A glutamate on a helix, with a histidine and several nonpolar side chains for neighbours, marks the site where a nanobody is modelled on a putative pterin-4-alpha-carbinolamine dehydratase from Capsulimonas corticalis. Every structure here is computed, and every gain or loss is an estimate rather than a measurement.

Target: MISDRENLGMMISTVSFDAIKEGDSRMRYPTLTEAEIEEHLQRVPMWTRDGNMLVRTFQFKDFIQALQFVNQAAETAESINHHPDIDIRYNKVTFRLTTHDSGGLTIHDFELAAASDDFADTILG

Starting nanobody: QVQLQESGGGLVQPGGSLRLSCIASGRTFSIFRFGWFRQVPGKERTFVSGISYRYPFTYYVNSVKGRFTISRDRAKNTVYLQMNSLKPEDTAVYYCAALLYNRRNYYWGQGTQVTVSS

Modelled complex:
């Protein structure tokens, strides 16, 4: 299983950037099975499942930290085109995640959950 | 920008194995997710498997579960697709794809042909 550099060299010399956008509605991820959901929940232990949603309530020191968290999460949500339902009650922020276009949970929901945990950890120190 | 180079395709008999590789270069620190897709002539590209770059999540379409394994080597900016128990219906051009944090568009490689036939 040795990679041939001459074959890769031909691919490299064709330096055109073929971006076929996955934002195209034809390239949606299927929903996860129950077994896959249970497996992935182990990797985001602060999140719970509510039907076809992942839910977590974050608690911060004050309202300013809560807004900082929401703004950081919003930048990621926009860039990956995947958005939580957000409820803000002064220093508490509840995220609810689902993939509306797929009608359930997908890998995208778990990725955003993990990224949100990182943002909260950074803010809380 | 990110550039993706696939390799490892070829001709294999049913029941055989291949390992595809995808090497990323350029702004690799911005990669959020890798994916493998495949395309049969005259049809749209379909998702095969995905892996988060920073988080421990993998996903497979049902038709490849238990036969295909996605993995990554972050030090080499490389993602792999180990394909076992290959079937004629796995015949396709396989594309590596990367989604970046501050971009809504996937970046695609040029594809590598996998042919499963007697």
């Amino acid at each position: 299983m040795i990679s041939d550099r001459e074959n890769l060299g031909m691919m490299i010399s064709t330096v055109s950037f073929d971006a076929i956008k996955e934002g195209d509605s034809r390239m949606r991820y299927p929903t996860l099975t129950e077994a896959e959901i249970e497996e992935h929940l182990q990797r985001v232990p602060m999140w719970t499942r509510d039907g076809n949603m992942l839910v977590r309530t974050f608690q911060f020191k004050d309202f300013i930290q809560a807004l900082q968290f929401v703004n950081q999460a919003a930048e990621t949500a926009e860039s990956i085109n995947h958005h939580p339902d957000i409820d803000i009650r002064y220093n508490k922020v509840t995220f609810r995640l689902t993939t509306h276009d797929s009608g359930g949970l997908t890998i995208h929901d778990f990725e955003l959950a993990a990224a949100s945990d990182d943002f909260a950890d950074t803010i809380l120190g | 920008q990110v550039q993706l180079q696939e390799s490892g395709g070829g001709l294999v008999q049913p029941g055989g194995s291949l390992r595809l590789s995808c090497i990323a270069s350029g702004r690799t620190f911005s990669i959020f997710r890798f994916g493998w897709f495949r395309q049969v002539p005259g049809k749209e590209r379909t998702f095969v498997s995905g892996i988060s770059y920073r988080y421990p999540f993998t996903y497979y379409v049902n038709s490849v579960k238990g036969r295909f394994t996605i993995s990554r080597d972050r030090a080499k900016n490389t993602v792999y697709l180990q394909m076992n128990s290959l079937k004629p219906e796995d015949t396709a051009v396989y594309y590596c794809a990367a989604l970046l944090y501050n971009r809504r568009n996937y970046y695609w490689g040029q594809g590598t042909q996998v042919t499963v036939s007697s």

Numbering is sequential along each chain, not by an antibody scheme. At the start, that glutamate, target Glu111, forms a salt bridge with binder Arg33 and a hydrogen bond with binder Ser52. Each mutant is compared with the parent sequence, the best design up to that point.

The CDR3 mutant p.Asn105Gly scores far above the starting design. Asn105 only brushes target Lys21, and the glycine only brushes target Ser79. The pose shifts, however, and binder Phe32 gains packing against target Thr76 and Ala115. Glycine's backbone freedom may let the loop settle more comfortably. This becomes the parent sequence.

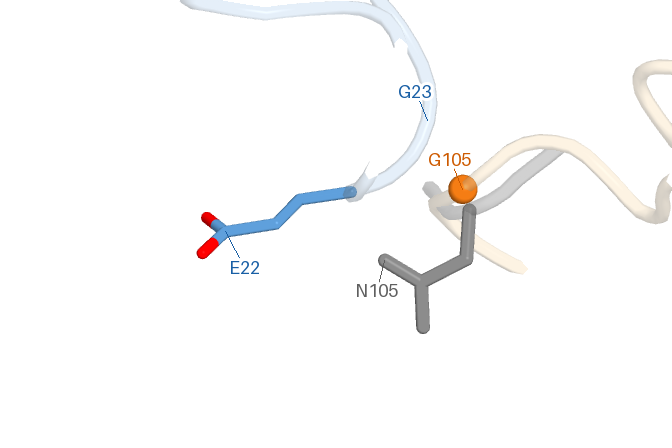
p.Asn105Gly near target Glu22 and Gly23, with the old binder laid onto the new pose (old side chain gray, new orange, target blue). The close-ups each come from a single predicted structure, whose polar contacts are dashed; the discussion ignores those that don't recur across predictions.

Combining p.Arg33Glu in CDR1 with p.Leu99Arg in CDR3 is expected to give a stronger binder. In a different pose, Glu33 keeps the hydrogen bond to target His108 and packs against target Tyr29 and Ile107, although the salt bridge with Glu111 gives way to a close pair of like charges. Arg99 makes only light contacts where leucine packed against target Ile80. The two new charges may offset each other, but neither can be credited alone. Both are carried forward.

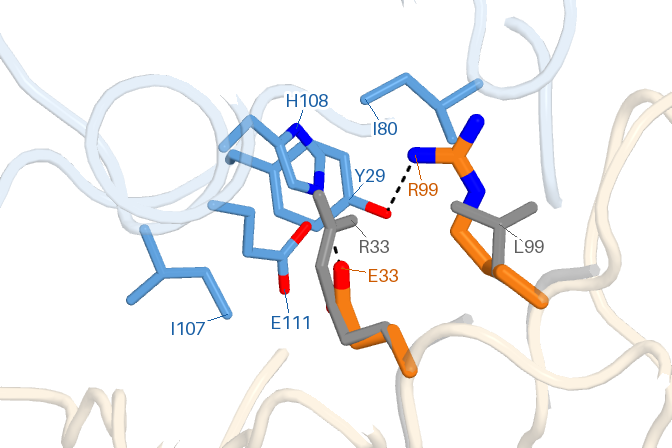
p.Arg33Glu and p.Leu99Arg with target Tyr29, Ile80, Ile107, His108 and Glu111, the old binder laid onto the new pose.

With p.Pro56Trp and p.Thr58Glu in CDR2, the mutant scores far below the parent sequence. Position 56 trades packing on target Arg43 for a backbone hydrogen bond to it, while position 58 keeps its backbone bond to target His40. Binder Ser52 loses its bond to target Glu111, so the bulk or the charge may disturb the loop. The pair is dropped.

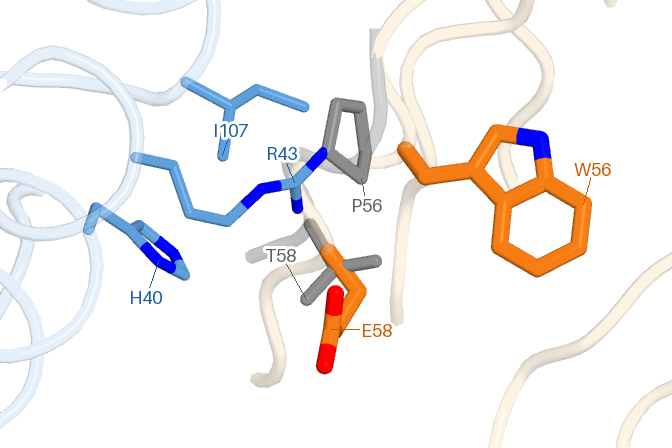
p.Pro56Trp and p.Thr58Glu with target His40, Arg43 and Ile107.

The reversion p.Glu33Arg, together with p.Arg103Ser in CDR3, is expected to be a much weaker binder. No reliable pose emerges, so the new contacts cannot be read. An arginine that paired with target Glu111 at the start may fit poorly once binder position 99 is also positive. Neither replacement is kept.

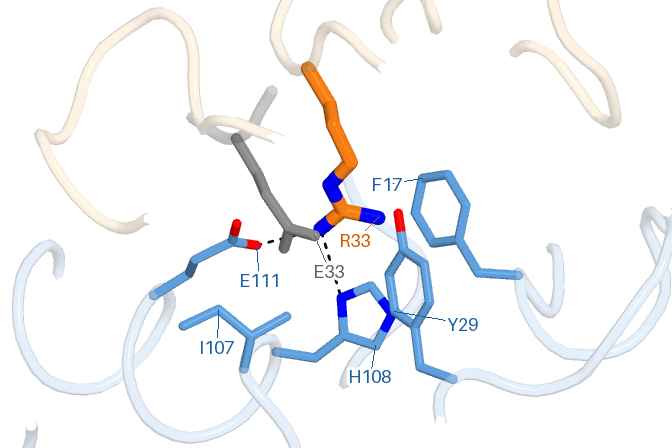
p.Glu33Arg with target Tyr29, Ile107, His108 and Glu111.

Next, p.Tyr59Gly in CDR2 with p.Arg103Pro scores far below the parent sequence and is set aside. The tyrosine ring lies against target Tyr29, Pro30 and Ile107, a surface that glycine cannot cover. The pose shifts, and binder Asn102 loses its backbone bond to target Ser79. Both the missing ring and a stiffer CDR3 could contribute.

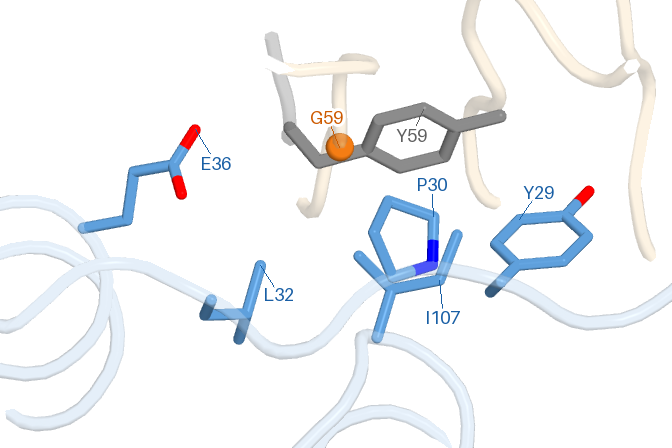
p.Tyr59Gly with target Tyr29, Pro30, Leu32, Glu36 and Ile107.

A much weaker binder is also expected from p.Ser52Thr in CDR2 with p.Arg103Ser. Threonine packs against target Ile107 and Glu111 but lacks serine's hydrogen bond to Glu111, and the pose moves. Its extra methyl group may turn the hydroxyl away. The parent sequence stays.

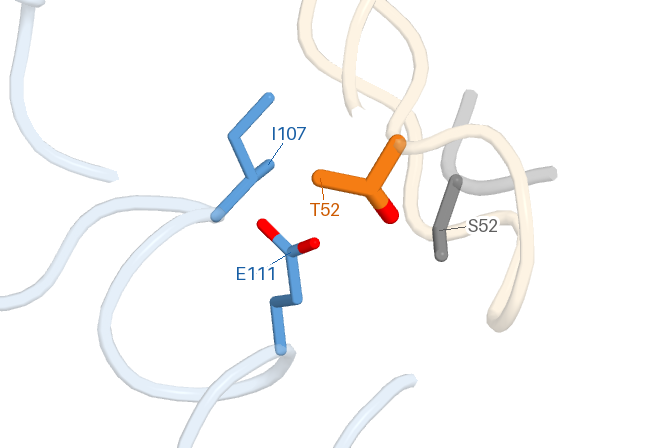
p.Ser52Thr with target Ile107 and Glu111.

On its own, p.Arg103Ser scores below the parent sequence and is not retained. Either side chain just grazes target Ser79, but binder Tyr106 and Trp108 lose packing on target Asp24 and Ala19. This loss is smaller than in the two pairs containing the same replacement, which suggests that Arg33 and Thr52 each add a cost.

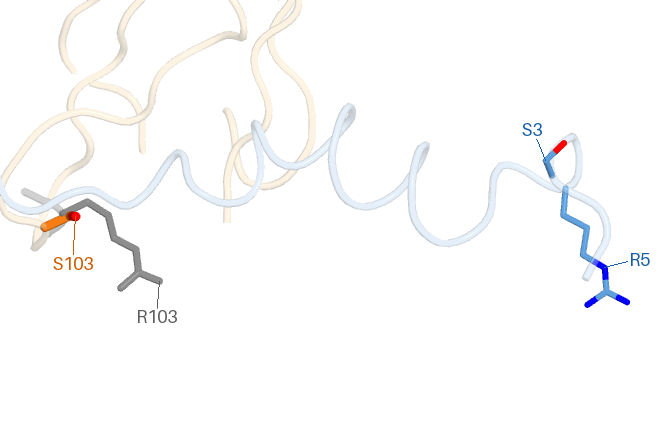
p.Arg103Ser with target Ser3 and Arg5.

The CDR3 pair p.Leu100Gln and p.Tyr101Asn is expected to be a far weaker binder. In the parent sequence, Tyr101 packs against target Ser79 and Ile80, while Leu100 has little contact. The mutant has no dependable pose, perhaps because two polar amides cannot replace that nonpolar bulk. It is discarded.

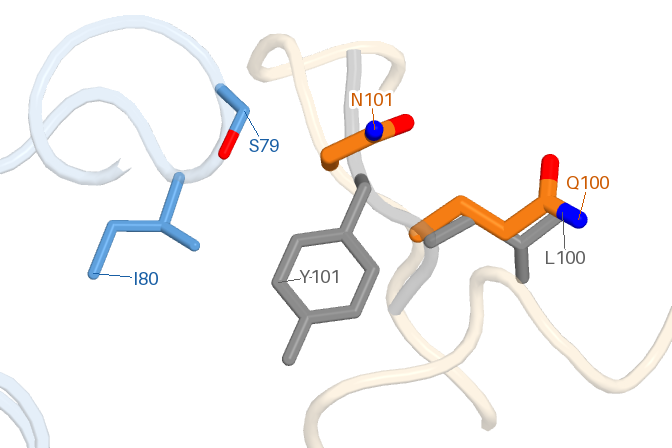
p.Leu100Gln and p.Tyr101Asn with target Ser79 and Ile80, the mutant laid onto the earlier pose.

The conservative CDR2 replacement p.Arg54Lys scores below the parent sequence, so arginine stays. Arg54 has no consistent contact here, and lysine only brushes target Asp118. Binder Tyr106 and Trp108 again lose packing, but the local contacts do not explain the decline.

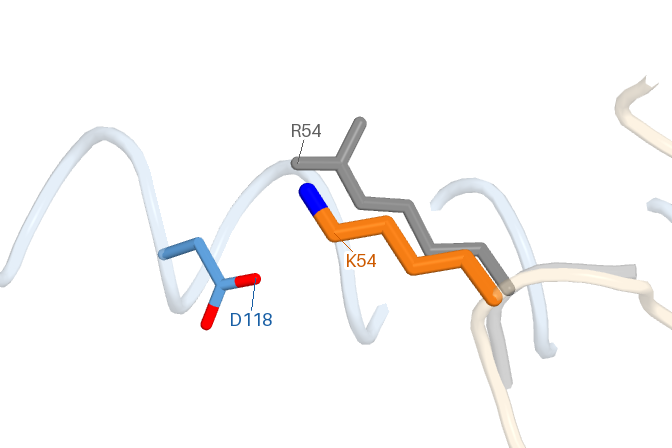
p.Arg54Lys with target Asp118.

At the next position, p.Tyr55Val scores far below the parent sequence and is dropped. Tyrosine lies across target Ala114 and Ala115 and hydrogen-bonds to target Asp118. Valine, shorter and without a hydroxyl, packs against target Arg43 instead as the pose shifts. The small alanines appear to leave room that a ring fills well.

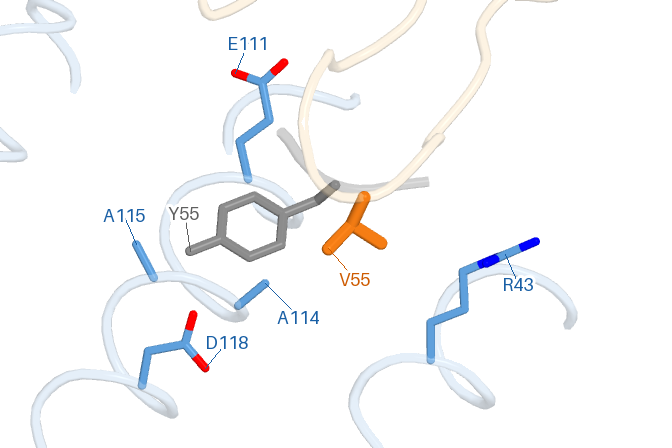
p.Tyr55Val with target Arg43, Glu111, Ala114, Ala115 and Asp118.

Alone, p.Leu100Ser is expected to make a much weaker binder. Both residues hardly reach target Ser79, yet the pose shifts and binder Asn102 loses its backbone bond to that serine. Leucine may support the shape of CDR3, which would also fit the earlier result with glutamine. Leu100 remains.

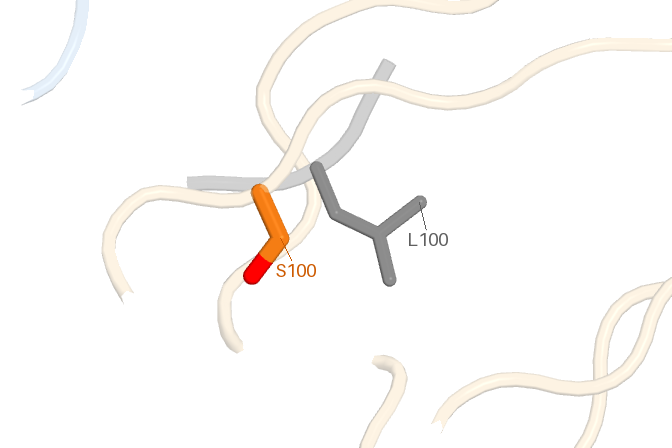
p.Leu100Ser, with no target residue close enough to be drawn.

In CDR1, p.Thr28Ile scores above the parent sequence. Neither residue makes a lasting contact with the target, and binder Tyr106 loses its packing on target Asp24, so the contacts leave the gain unexplained. Ile28 joins the parent sequence.

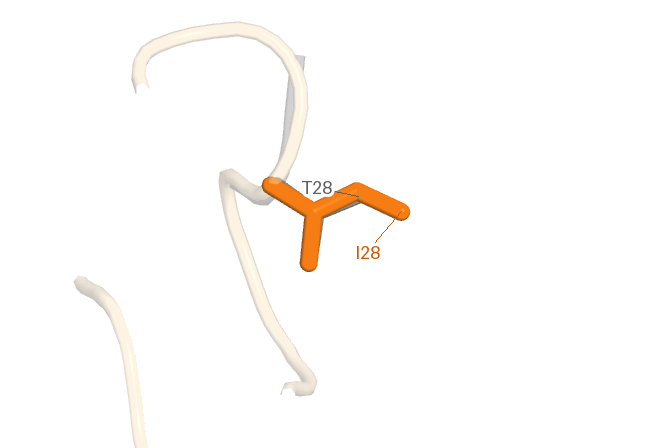
p.Thr28Ile, with no target residue close enough to be drawn.

Pairing p.Arg54Lys with p.Pro56Glu is expected to yield a stronger binder. Position 54 gives up the salt bridge it makes with target Asp118 in this parent sequence, and Glu56 only grazes target Arg43 and Glu111. Between them, binder Tyr55 gains a backbone bond to Arg43 and packing on Asp118, while binder Glu33 no longer sits close to Glu111. Since lysine alone lost ground earlier, removing the proline may be what lets the loop adjust, though that replacement is not isolated. Both are carried forward.

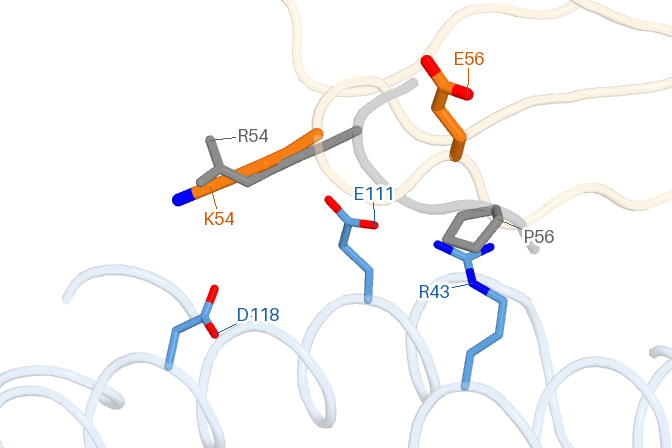
p.Arg54Lys and p.Pro56Glu with target Arg43, Glu111 and Asp118.

Repeated in this background, p.Tyr55Val scores far below the parent sequence. The tyrosine now engages target Arg43, Glu111, Ala114, Ala115 and Asp118, and with valine no reliable pose is found. This supports its role as an anchor, and it stays.

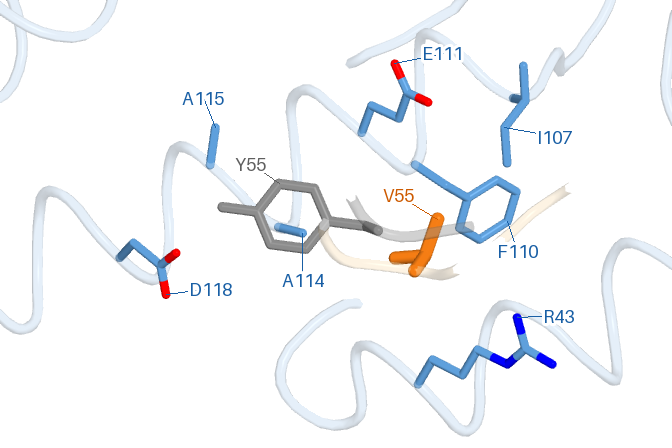
p.Tyr55Val with target Arg43, Ile107, Phe110, Glu111, Ala114, Ala115 and Asp118.

The mutant carrying p.Glu33Gln and the CDR3 replacement p.Tyr107Phe is expected to be a much weaker binder. Glutamine keeps the hydrogen bond to target His108 but loses the one to target Tyr29, and the binder's framework residues Phe47 and Val61 lose packing on target Tyr29 and Pro30. Binder Phe107 gains packing on target Phe17. A carboxylate may hold this region better than an amide, though the two effects cannot be separated. Neither is kept.

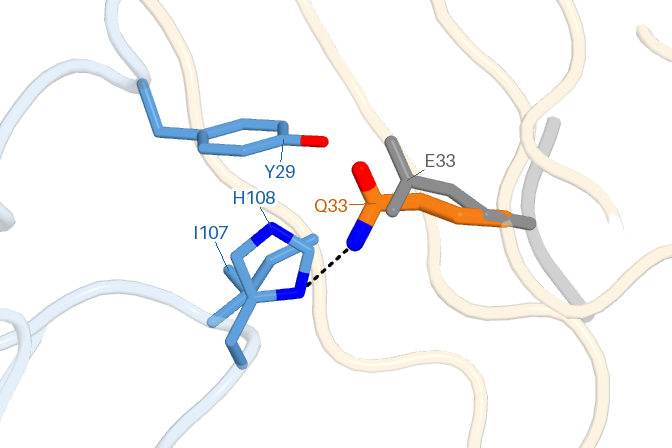
p.Glu33Gln with target Tyr29, Ile107 and His108.

Together, p.Tyr53Trp in CDR2 and the reversion p.Gly105Asn score far below the parent sequence. Neither ring at position 53 has a steady target contact, and Asn105 only brushes target Asp24. The pose shifts, costing binder Tyr60 its backbone bond to target Glu36. This agrees with the earlier preference for glycine, although tryptophan may share the blame. The pair is dropped.

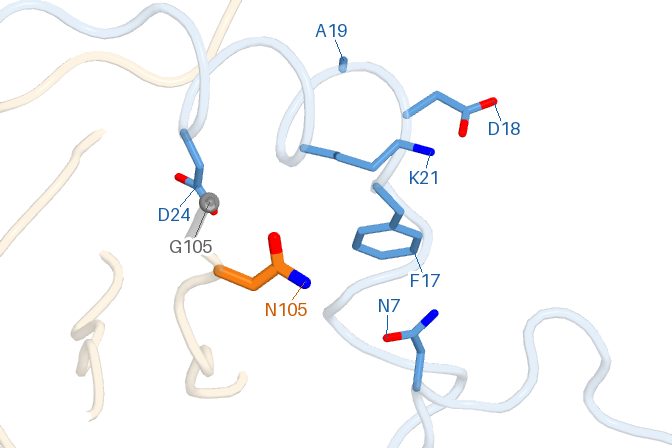
p.Gly105Asn with target Phe17, Asp18, Ala19, Lys21 and Asp24.

The best design carries p.Thr28Ile, p.Arg33Glu, p.Arg54Lys, p.Pro56Glu, p.Leu99Arg and p.Asn105Gly. It scores far above the start, and its interface is predicted with confidence.

Final nanobody: QVQLQESGGGLVQPGGSLRLSCIASGRIFSIFEFGWFRQVPGKERTFVSGISYKYEFTYYVNSVKGRFTISRDRAKNTVYLQMNSLKPEDTAVYYCAARLYNRRGYYWGQGTQVTVSS

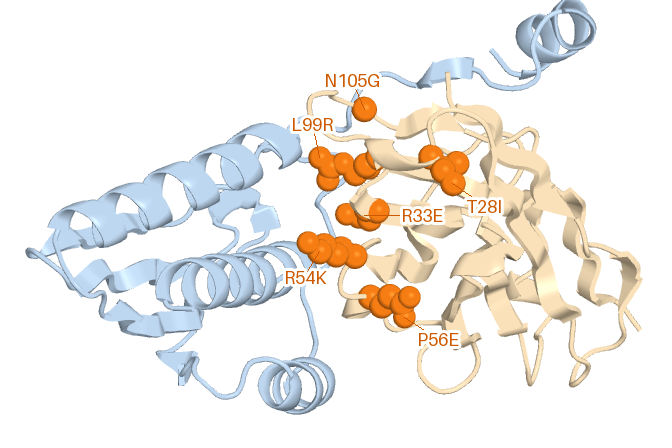
The final complex, target pale blue and binder pale orange, with side chains that differ from the start as orange spheres.

Against this target, the predictions favor aromatic cover held in place by hydrogen bonds. Binder Tyr55 spans target Ala114 and Ala115 and bonds to Asp118, while binder Ser52 offers a small hydroxyl to target Glu111. Binder Phe57, never varied, packs among target His40, Arg43, Ile107, Phe110, Glu111 and Ala114. Binder Phe47 and Tyr59 cover target Tyr29 and Pro30, and binder Tyr101 covers target Ser79 and Ile80. Glu33 and Arg99 are favored as a pair, both bonding to target His108.

The predictions also favor Gly105, Leu100 and Arg103 in CDR3, despite their scant contact with the target. They disfavor valine at binder position 55, a small polar residue at 100, and mutants that strip the rings from 59 or 101. The same goes for mutants that remove the negative charge at 33, even though the target's Glu111 might seem to call for a positive partner.